Designing a minibinder against a RelE/ParE family toxin

The starting design is an 87-residue minibinder that lays two helices, a strand and a loop against a largely helical face of its target, a type II toxin-antitoxin system RelE/ParE family toxin. All structures and binding outcomes here are predictions from a computed model of the interface, not measurements.

Target: MIVGFRDDWLRTFFVDDVRSRNIPYDLEARLFRKLQMIDDAATDQDLRVPPSNHFEKLRGNLAGLHSIRVNQQWRLIFRWDGTRGEADGIYLDDHSYR

Starting binder: DLEEFEVPIMRFGRLYKAKYKDGILYVEDEKGNIYSAPMSDKDKKKMINLIKELIKVLKNIKSEEDKIEAIDLYYALGGHAFKVLSQ

Structure prediction before any mutation:
């Protein structure tokens, strides 16, 4: 379950169906679907499928955060409490070959 | 919008059949056991939107990426259906 967003434009995109210039048009359908998967998730196992999510715990400067992939370039990063089934502080990250 | 639907869904590597009729979601497992719960109009619309995306992908399946997209949609439908069943 999503309990919070880092950016208001991502919240209004998911909650209110409001488009944002920060979201590529061709990403919108898949981004919404991945956000819905996170919102529907109750346990870690719910995020490990499908395998294309590449659900992982992040390290280094992002320690304590988790991610799933939206596509080859974009991922969602969030704080995941696997005990409560809660995702907080979700943001869209451009992970293209930085 | 659709008044009824029937669609395959996936949950943890297993196939189910999801059906909606008259405000009720029905989910049938491989053994024929049926689980049901009321489904709000909001949750129905979410399922219908996913089904529309799935149909679009299935009509034009050409690549491995298209197959991965279809699997994603079957799992998205499954996660949503089982959330509804758990309420």
């Amino acid at each position: 379950m999503i309990v919070g967003f880092r950016d208001d434009w991502l919240r209004t995109f998911f909650v209110d169906d409001v488009r944002s210039r920060n979201i590529p048009y061709d990403l919108e359908a898949r981004l919404f679907r991945k956000l819905q998967m996170i919102d529907d998730a109750a346990t870690d196992q719910d995020l490990r499928v499908p395998p294309s999510n590449h659900f992982e715990k992040l390290r280094g400067n992002l320690a304590g955060l988790h991610s799933i992939r939206v596509n080859q370039q974009w991922r969602l990063i969030f704080r995941w409490d696997g005990t409560r089934g809660e995702a907080d502080g979700i943001y869209l990250d451009d992970h293209s070959y930085r | 919008d659709l008044e009824e639907f029937e669609v395959p869904i996936m949950r943890f590597g297993r196939l189910y059949k999801a059906k909606y009729k008259d405000g009720i979601l029905y989910v049938e497992d491989e053994k024929g056991n049926i689980y049901s719960a009321p489904m709000s109009d909001k949750d129905k619309k979410k399922m219908i939107n996913l089904i529309k995306e799935l149909i679009k992908v299935l009509k034009n399946i050409k690549s491995e990426e298209d197959k991965i997209e279809a699997i994603d949609l079957y799992y998205a439908l499954g996660g949503h259906a089982f959330k509804v069943l758990s309420q």

The binder's second helix makes most of the contacts, running from the target's basic patch of Arg30, Arg33 and Lys34, past Met37, to Asp40. The first helix meets target Arg33 and Gln36, while binder Arg11 and Phe12 cover target Gln45, Asp46 and Val49. Each trial makes one substitution in the parent sequence, the best binder so far.

1. Problem: Binder Tyr75, on the second helix, rests against target Val49 and Pro50. What happens when Y75F removes its hydroxyl? Solution: Predicted binding is reduced, and Tyr75 stays. Phenylalanine touches the same residues, so the contacts do not explain the loss.

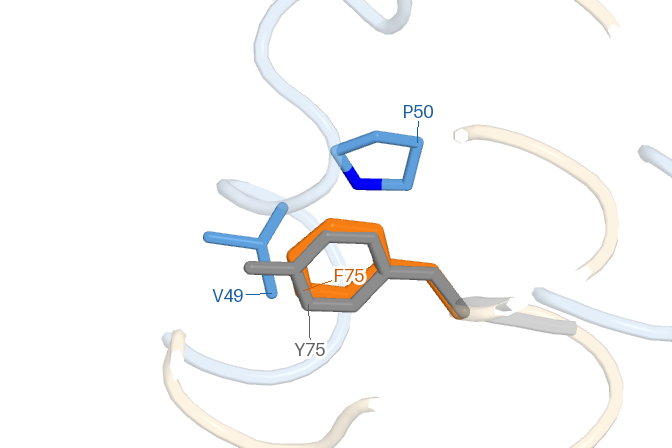
Y75F beside Val49 and Pro50, with the old side chain gray, the new one orange and target residues blue. In every panel, a dashed line is a polar contact in that particular model; the description keeps to bonds found in a majority of the models.

2. Problem: On the second helix, binder Glu69 forms salt bridges with target Arg30 and Arg33. How does E69D, the same charge on a shorter side chain, fare? Solution: Predicted binding is greatly improved, and Asp69 enters the parent sequence. Both bridges persist, although binder Leu50 and Ala76 lose contact with Arg33. The shorter acid may hold the arginines with less flexibility to give up.

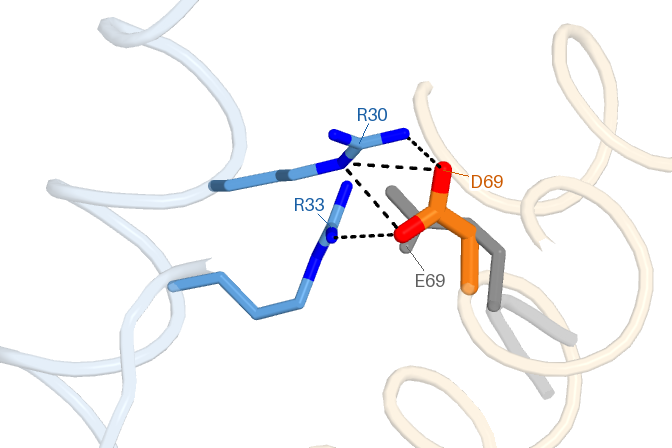
E69D with target Arg30 and Arg33.

3. Problem: Binder Gly79, farther along that helix, only grazes target Asp40. What does adding a methyl group through G79A do? Solution: It sharply reduces predicted binding, so glycine remains. Alanine also makes only marginal contact with Asp40. Space may be tight here, but the contacts reveal no clear cause.

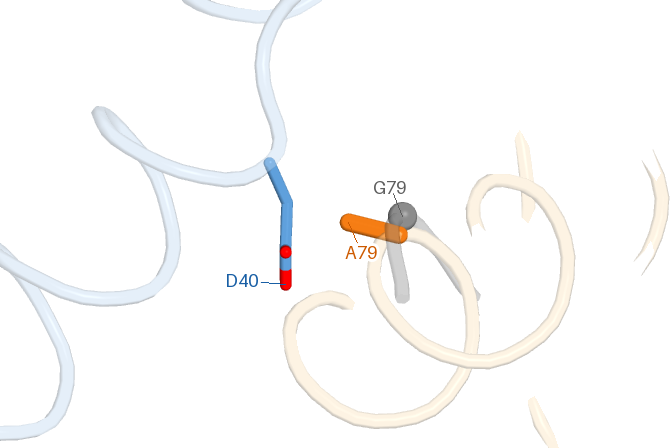
G79A near target Asp40.

4. Problem: Binder Asp72, on the second helix, pairs with target Lys34, lies against Pro50 and hydrogen bonds to Ser52. What follows from lengthening it with D72E? Solution: Predicted binding is improved, and the substitution is carried forward. Glu72 keeps those contacts while adding packing and a salt bridge with target Arg33. The extra methylene probably lets one acid reach both basic residues.

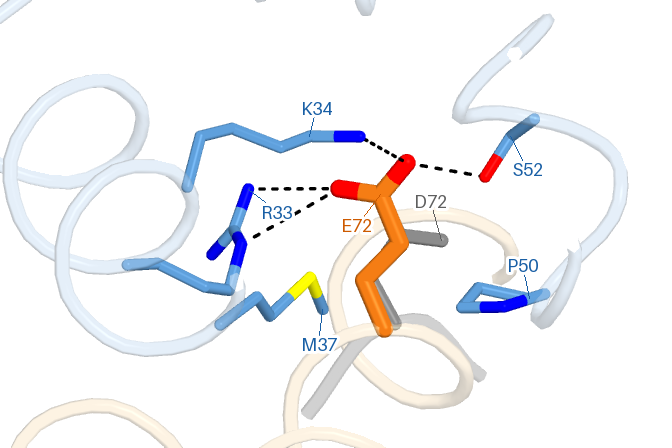
D72E among target Arg33, Lys34, Met37, Pro50 and Ser52.

5. Problem: The ring of binder Tyr75 sits on target Val49 and Pro50. How does the flexible side chain introduced by Y75M compare? Solution: Predicted binding is greatly reduced, and the parent sequence keeps tyrosine. Methionine reaches both residues, but binder Phe12 loses contact with target Asp46. A broad, rigid ring may support this part of the interface better.

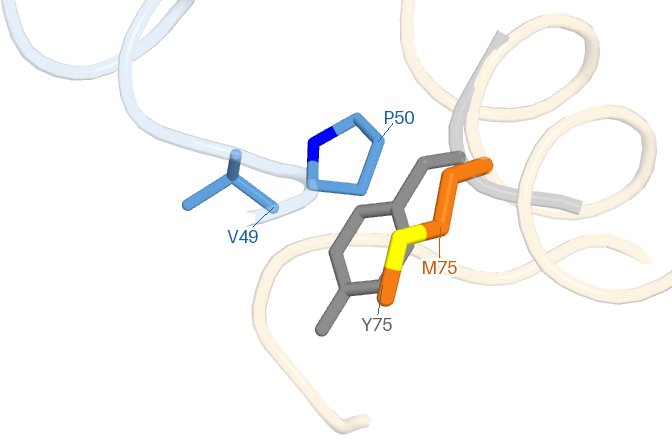
Y75M beside target Val49 and Pro50.

6. Problem: Binder Asp69 bridges target Arg30 and Arg33. With Glu72 now nearby in the binder, what does the reversal D69E do? Solution: The result is a large reduction in predicted binding, so Asp69 stays. Glu69 makes both bridges and leans on Arg33, while Glu72 loses its own packing there. The longer acid may compete for room, though aspartate was also preferred before Glu72 arrived.

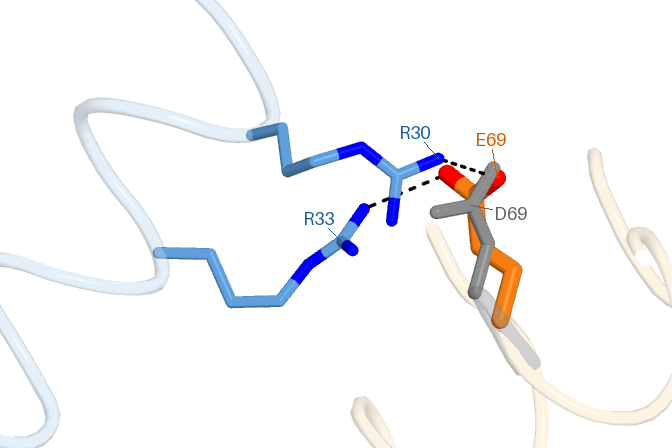
D69E with target Arg30 and Arg33.

7. Problem: Arg11, on the binder's first strand, forms a salt bridge with target Asp46. What comes of reversing its charge with R11E? Solution: Predicted binding is reduced, and arginine is retained. Glu11 puts a negative charge close to Asp46, and binder Phe12 loses its contacts with target Gln45, Asp46 and Val49. Repulsion probably displaces the adjoining loop.

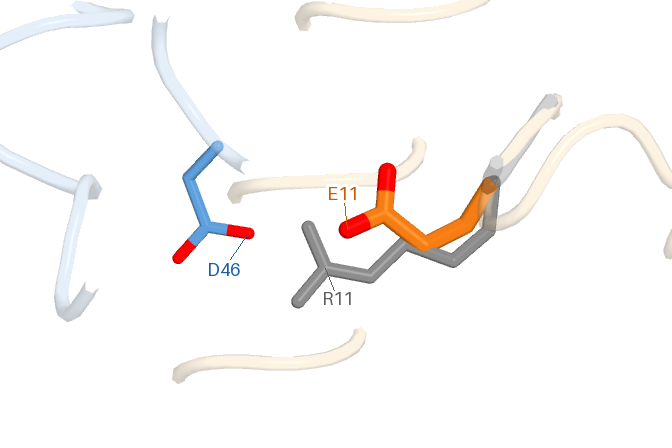
R11E near target Asp46.

8. Problem: Binder Leu73, on the second helix, lies against target Arg33. What happens when L73D places an acid there? Solution: Predicted binding is essentially unchanged, and leucine stays. Asp73 keeps the contact and adds a salt bridge, while binder Ala76 touches Arg33 again. The cost of stripping water from another acid may cancel the attraction.

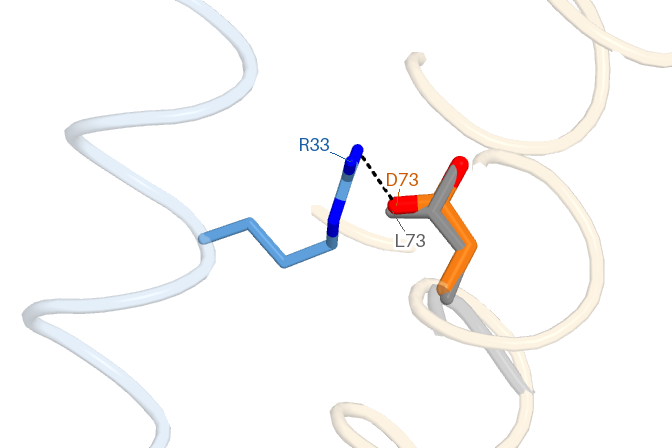
L73D beside target Arg33.

9. Problem: At that same contact between binder Leu73 and target Arg33, how does the longer acid of L73E fare? Solution: Again predicted binding is about unchanged, so the parent sequence stands. Glu73 lies against Arg33 and pairs with it, and binder Ala76 regains its contact too. Already paired with other acids, this arginine may have little to gain from another.

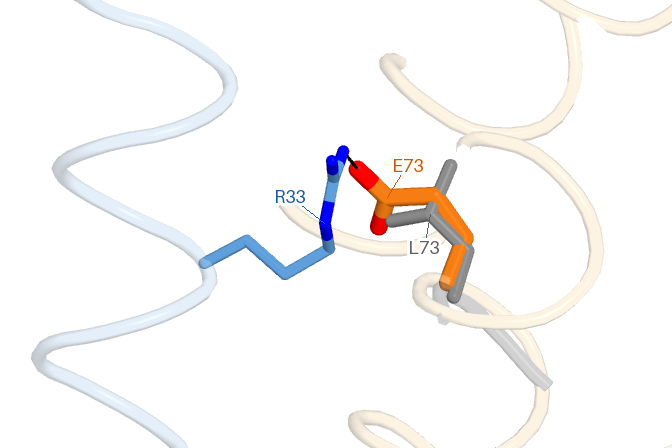
L73E beside target Arg33.

10. Problem: Binder Leu50, on the first helix, just brushes target Gln36. What is the effect of the larger side chain in L50Y? Solution: Predicted binding is strongly reduced, and the substitution is dropped. Tyr50 contacts target Arg33 and Gln36 and hydrogen bonds to the latter, but binder Phe12 loses target Asp46. The bulky ring may shift how the binder sits, outweighing its local gains.

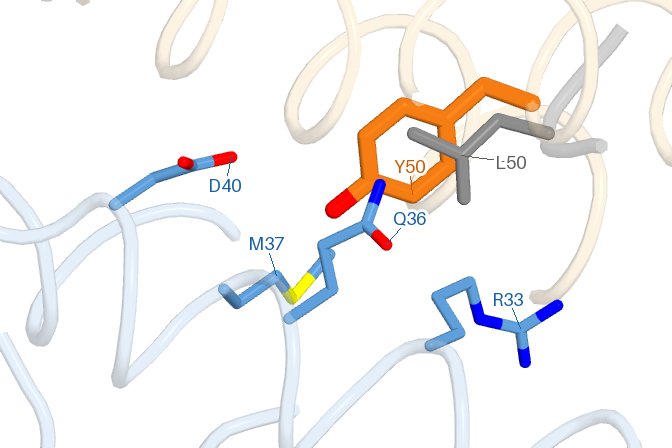
L50Y among target Arg33, Gln36, Met37 and Asp40.

11. Problem: Binder Glu72 engages target Arg33, Lys34, Pro50 and Ser52. What does E72N, a shorter and neutral replacement, do? Solution: It greatly reduces predicted binding, so Glu72 remains. The model cannot place this variant reliably, leaving its contacts unknown. Losing both charge and reach plausibly removes an anchor.

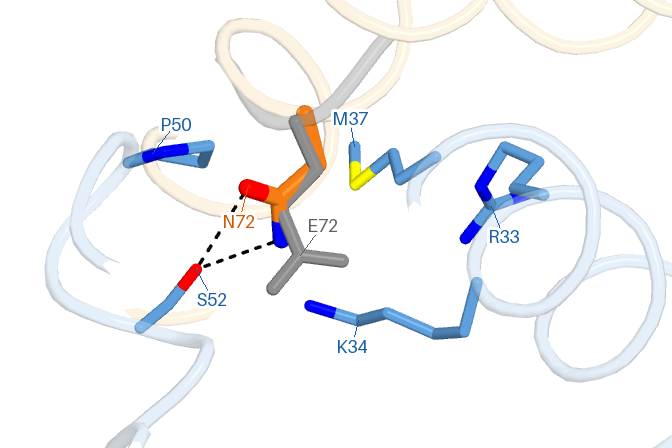
E72N with target Arg33, Lys34, Met37, Pro50 and Ser52.

12. Problem: Binder Asn49, on the first helix, has no consistent partner on the target. How does N49K affect the design? Solution: Predicted binding is improved, and Lys49 joins the parent sequence. It forms a salt bridge with target Asp17 and rests on Phe32. Binder Leu50 also gains contact with target Phe32 and Arg33, and binder Glu53 with target Ala29. Lysine seems to suit this spot by offering a charged tip to the acid and a hydrocarbon stem to the ring.

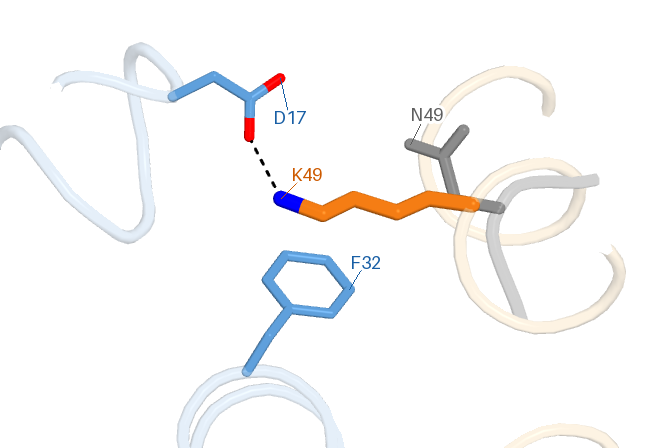
N49K with target Asp17 and Phe32.

13. Problem: One helical turn away, binder Lys46 touches target Gln36. What results when K46L makes it hydrophobic? Solution: This leaves predicted binding roughly unchanged, and lysine is kept. Leu46 touches target Phe32 as well as Gln36, but binder Leu50 and Glu53 lose their packing against target Arg33 and Ala29, respectively. The gain and losses may balance.

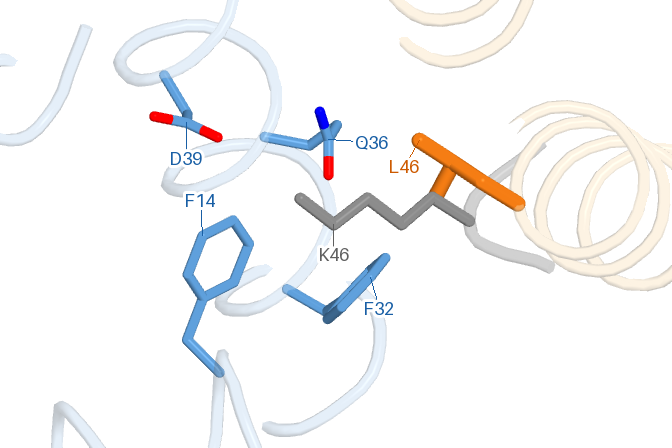
K46L among target Phe14, Phe32, Gln36 and Asp39.

14. Problem: Binder Asp69 pairs with target Arg30 and Arg33 and now also rests against the latter. What does a positive charge, through D69K, do here? Solution: Predicted binding is reduced, and aspartate stays. Lys69 still touches Arg33 but makes neither salt bridge, the likely source of the loss. Binder Glu72 picks up a bridge to Arg30, perhaps compensating in part.

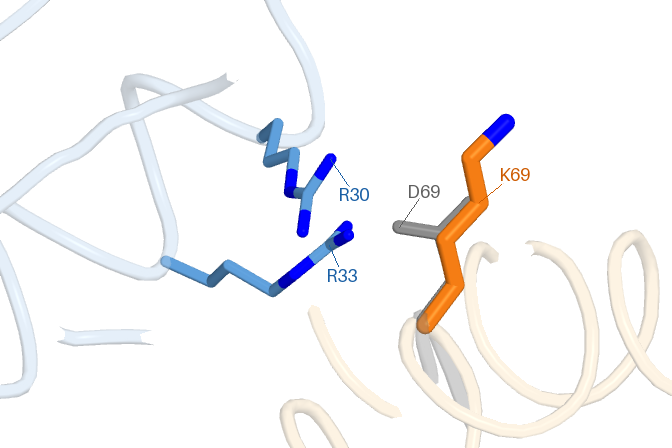
D69K with target Arg30 and Arg33.

15. Problem: Binder His80, on the second helix, lies against target Asp40 and hydrogen bonds to it. How does H80L compare? Solution: With leucine, predicted binding is reduced, so His80 is retained. Leu80 still touches Asp40, and binder Glu72 gains contact with target Met37, but the hydrogen bond is gone. The carboxylate of Asp40 probably prefers a polar neighbor.

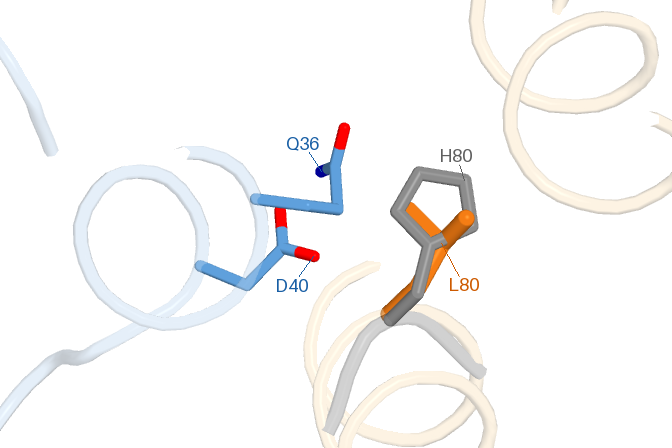
H80L near target Gln36 and Asp40.

16. Problem: Binder Tyr75 still sits on target Val49 and Pro50. What does Y75F do in the present parent sequence? Solution: This time predicted binding is about unchanged, and tyrosine stays. Phenylalanine again keeps both contacts. The hydroxyl's value appears to depend on the surrounding sequence, though the contacts do not show why.

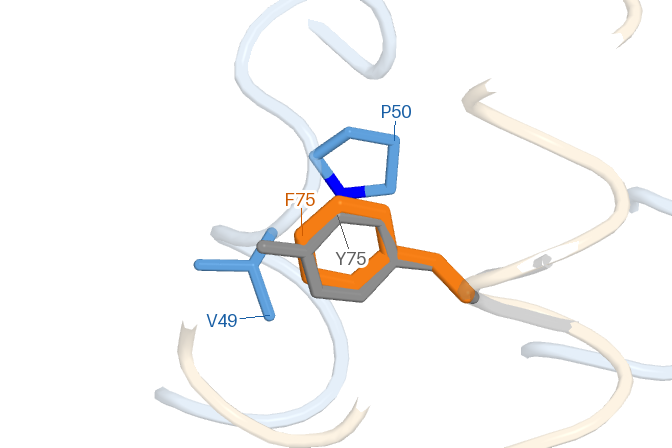
Y75F beside target Val49 and Pro50.

17. Problem: Binder Ala76, on the second helix, nestles against target Met37. What happens with A76D? Solution: Predicted binding is sharply reduced, and alanine remains. Asp76 touches target Arg33 and Met37 but forms no salt bridge. Pressing an unpaired charge against a hydrophobic side chain is probably costly.

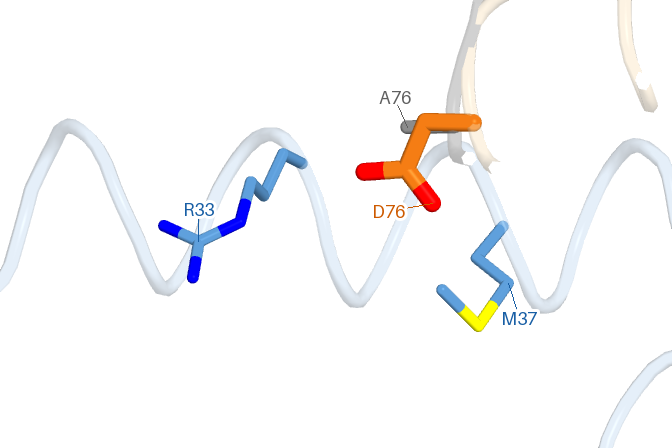
A76D with target Arg33 and Met37.

The best design overall carries E69D, D72E and N49K. Its interface is modelled with confidence, and its predicted binding is greatly improved over the start.

Final binder: DLEEFEVPIMRFGRLYKAKYKDGILYVEDEKGNIYSAPMSDKDKKKMIKLIKELIKVLKNIKSEEDKIDAIELYYALGGHAFKVLSQ

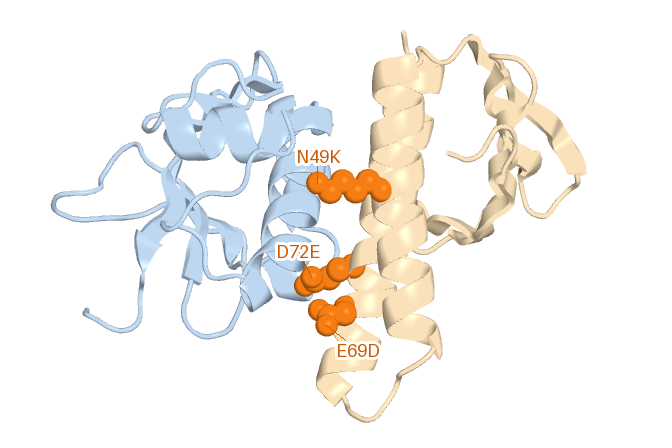
The whole final complex, with the target pale blue, the binder pale orange and side chains that differ from the start as orange spheres.

What, then, does this target want from a binder? At its basic patch, the predictions favor acids of particular lengths: a short aspartate at binder position 69 for target Arg30 and Arg33, and a longer glutamate at 72 for Arg33 and Lys34. Another acid at 73 brings no clear benefit. For the target's own acids, they favor basic or hydrogen-bonding partners, with binder Lys49 facing Asp17, Arg11 facing Asp46 and His80 facing Asp40. An aromatic ring at binder position 75 suits target Val49 and Pro50. Binder Phe12 and Lys83 also belong to the modelled interface, though neither was varied.

The predictions also favor keeping binder Gly79, a small uncharged residue at 76 and leucine over tyrosine at 50. They argue against reversing the charge at 11 or 69, placing a short neutral residue at 72, or giving up the ring at 75 or the hydrogen bond at 80.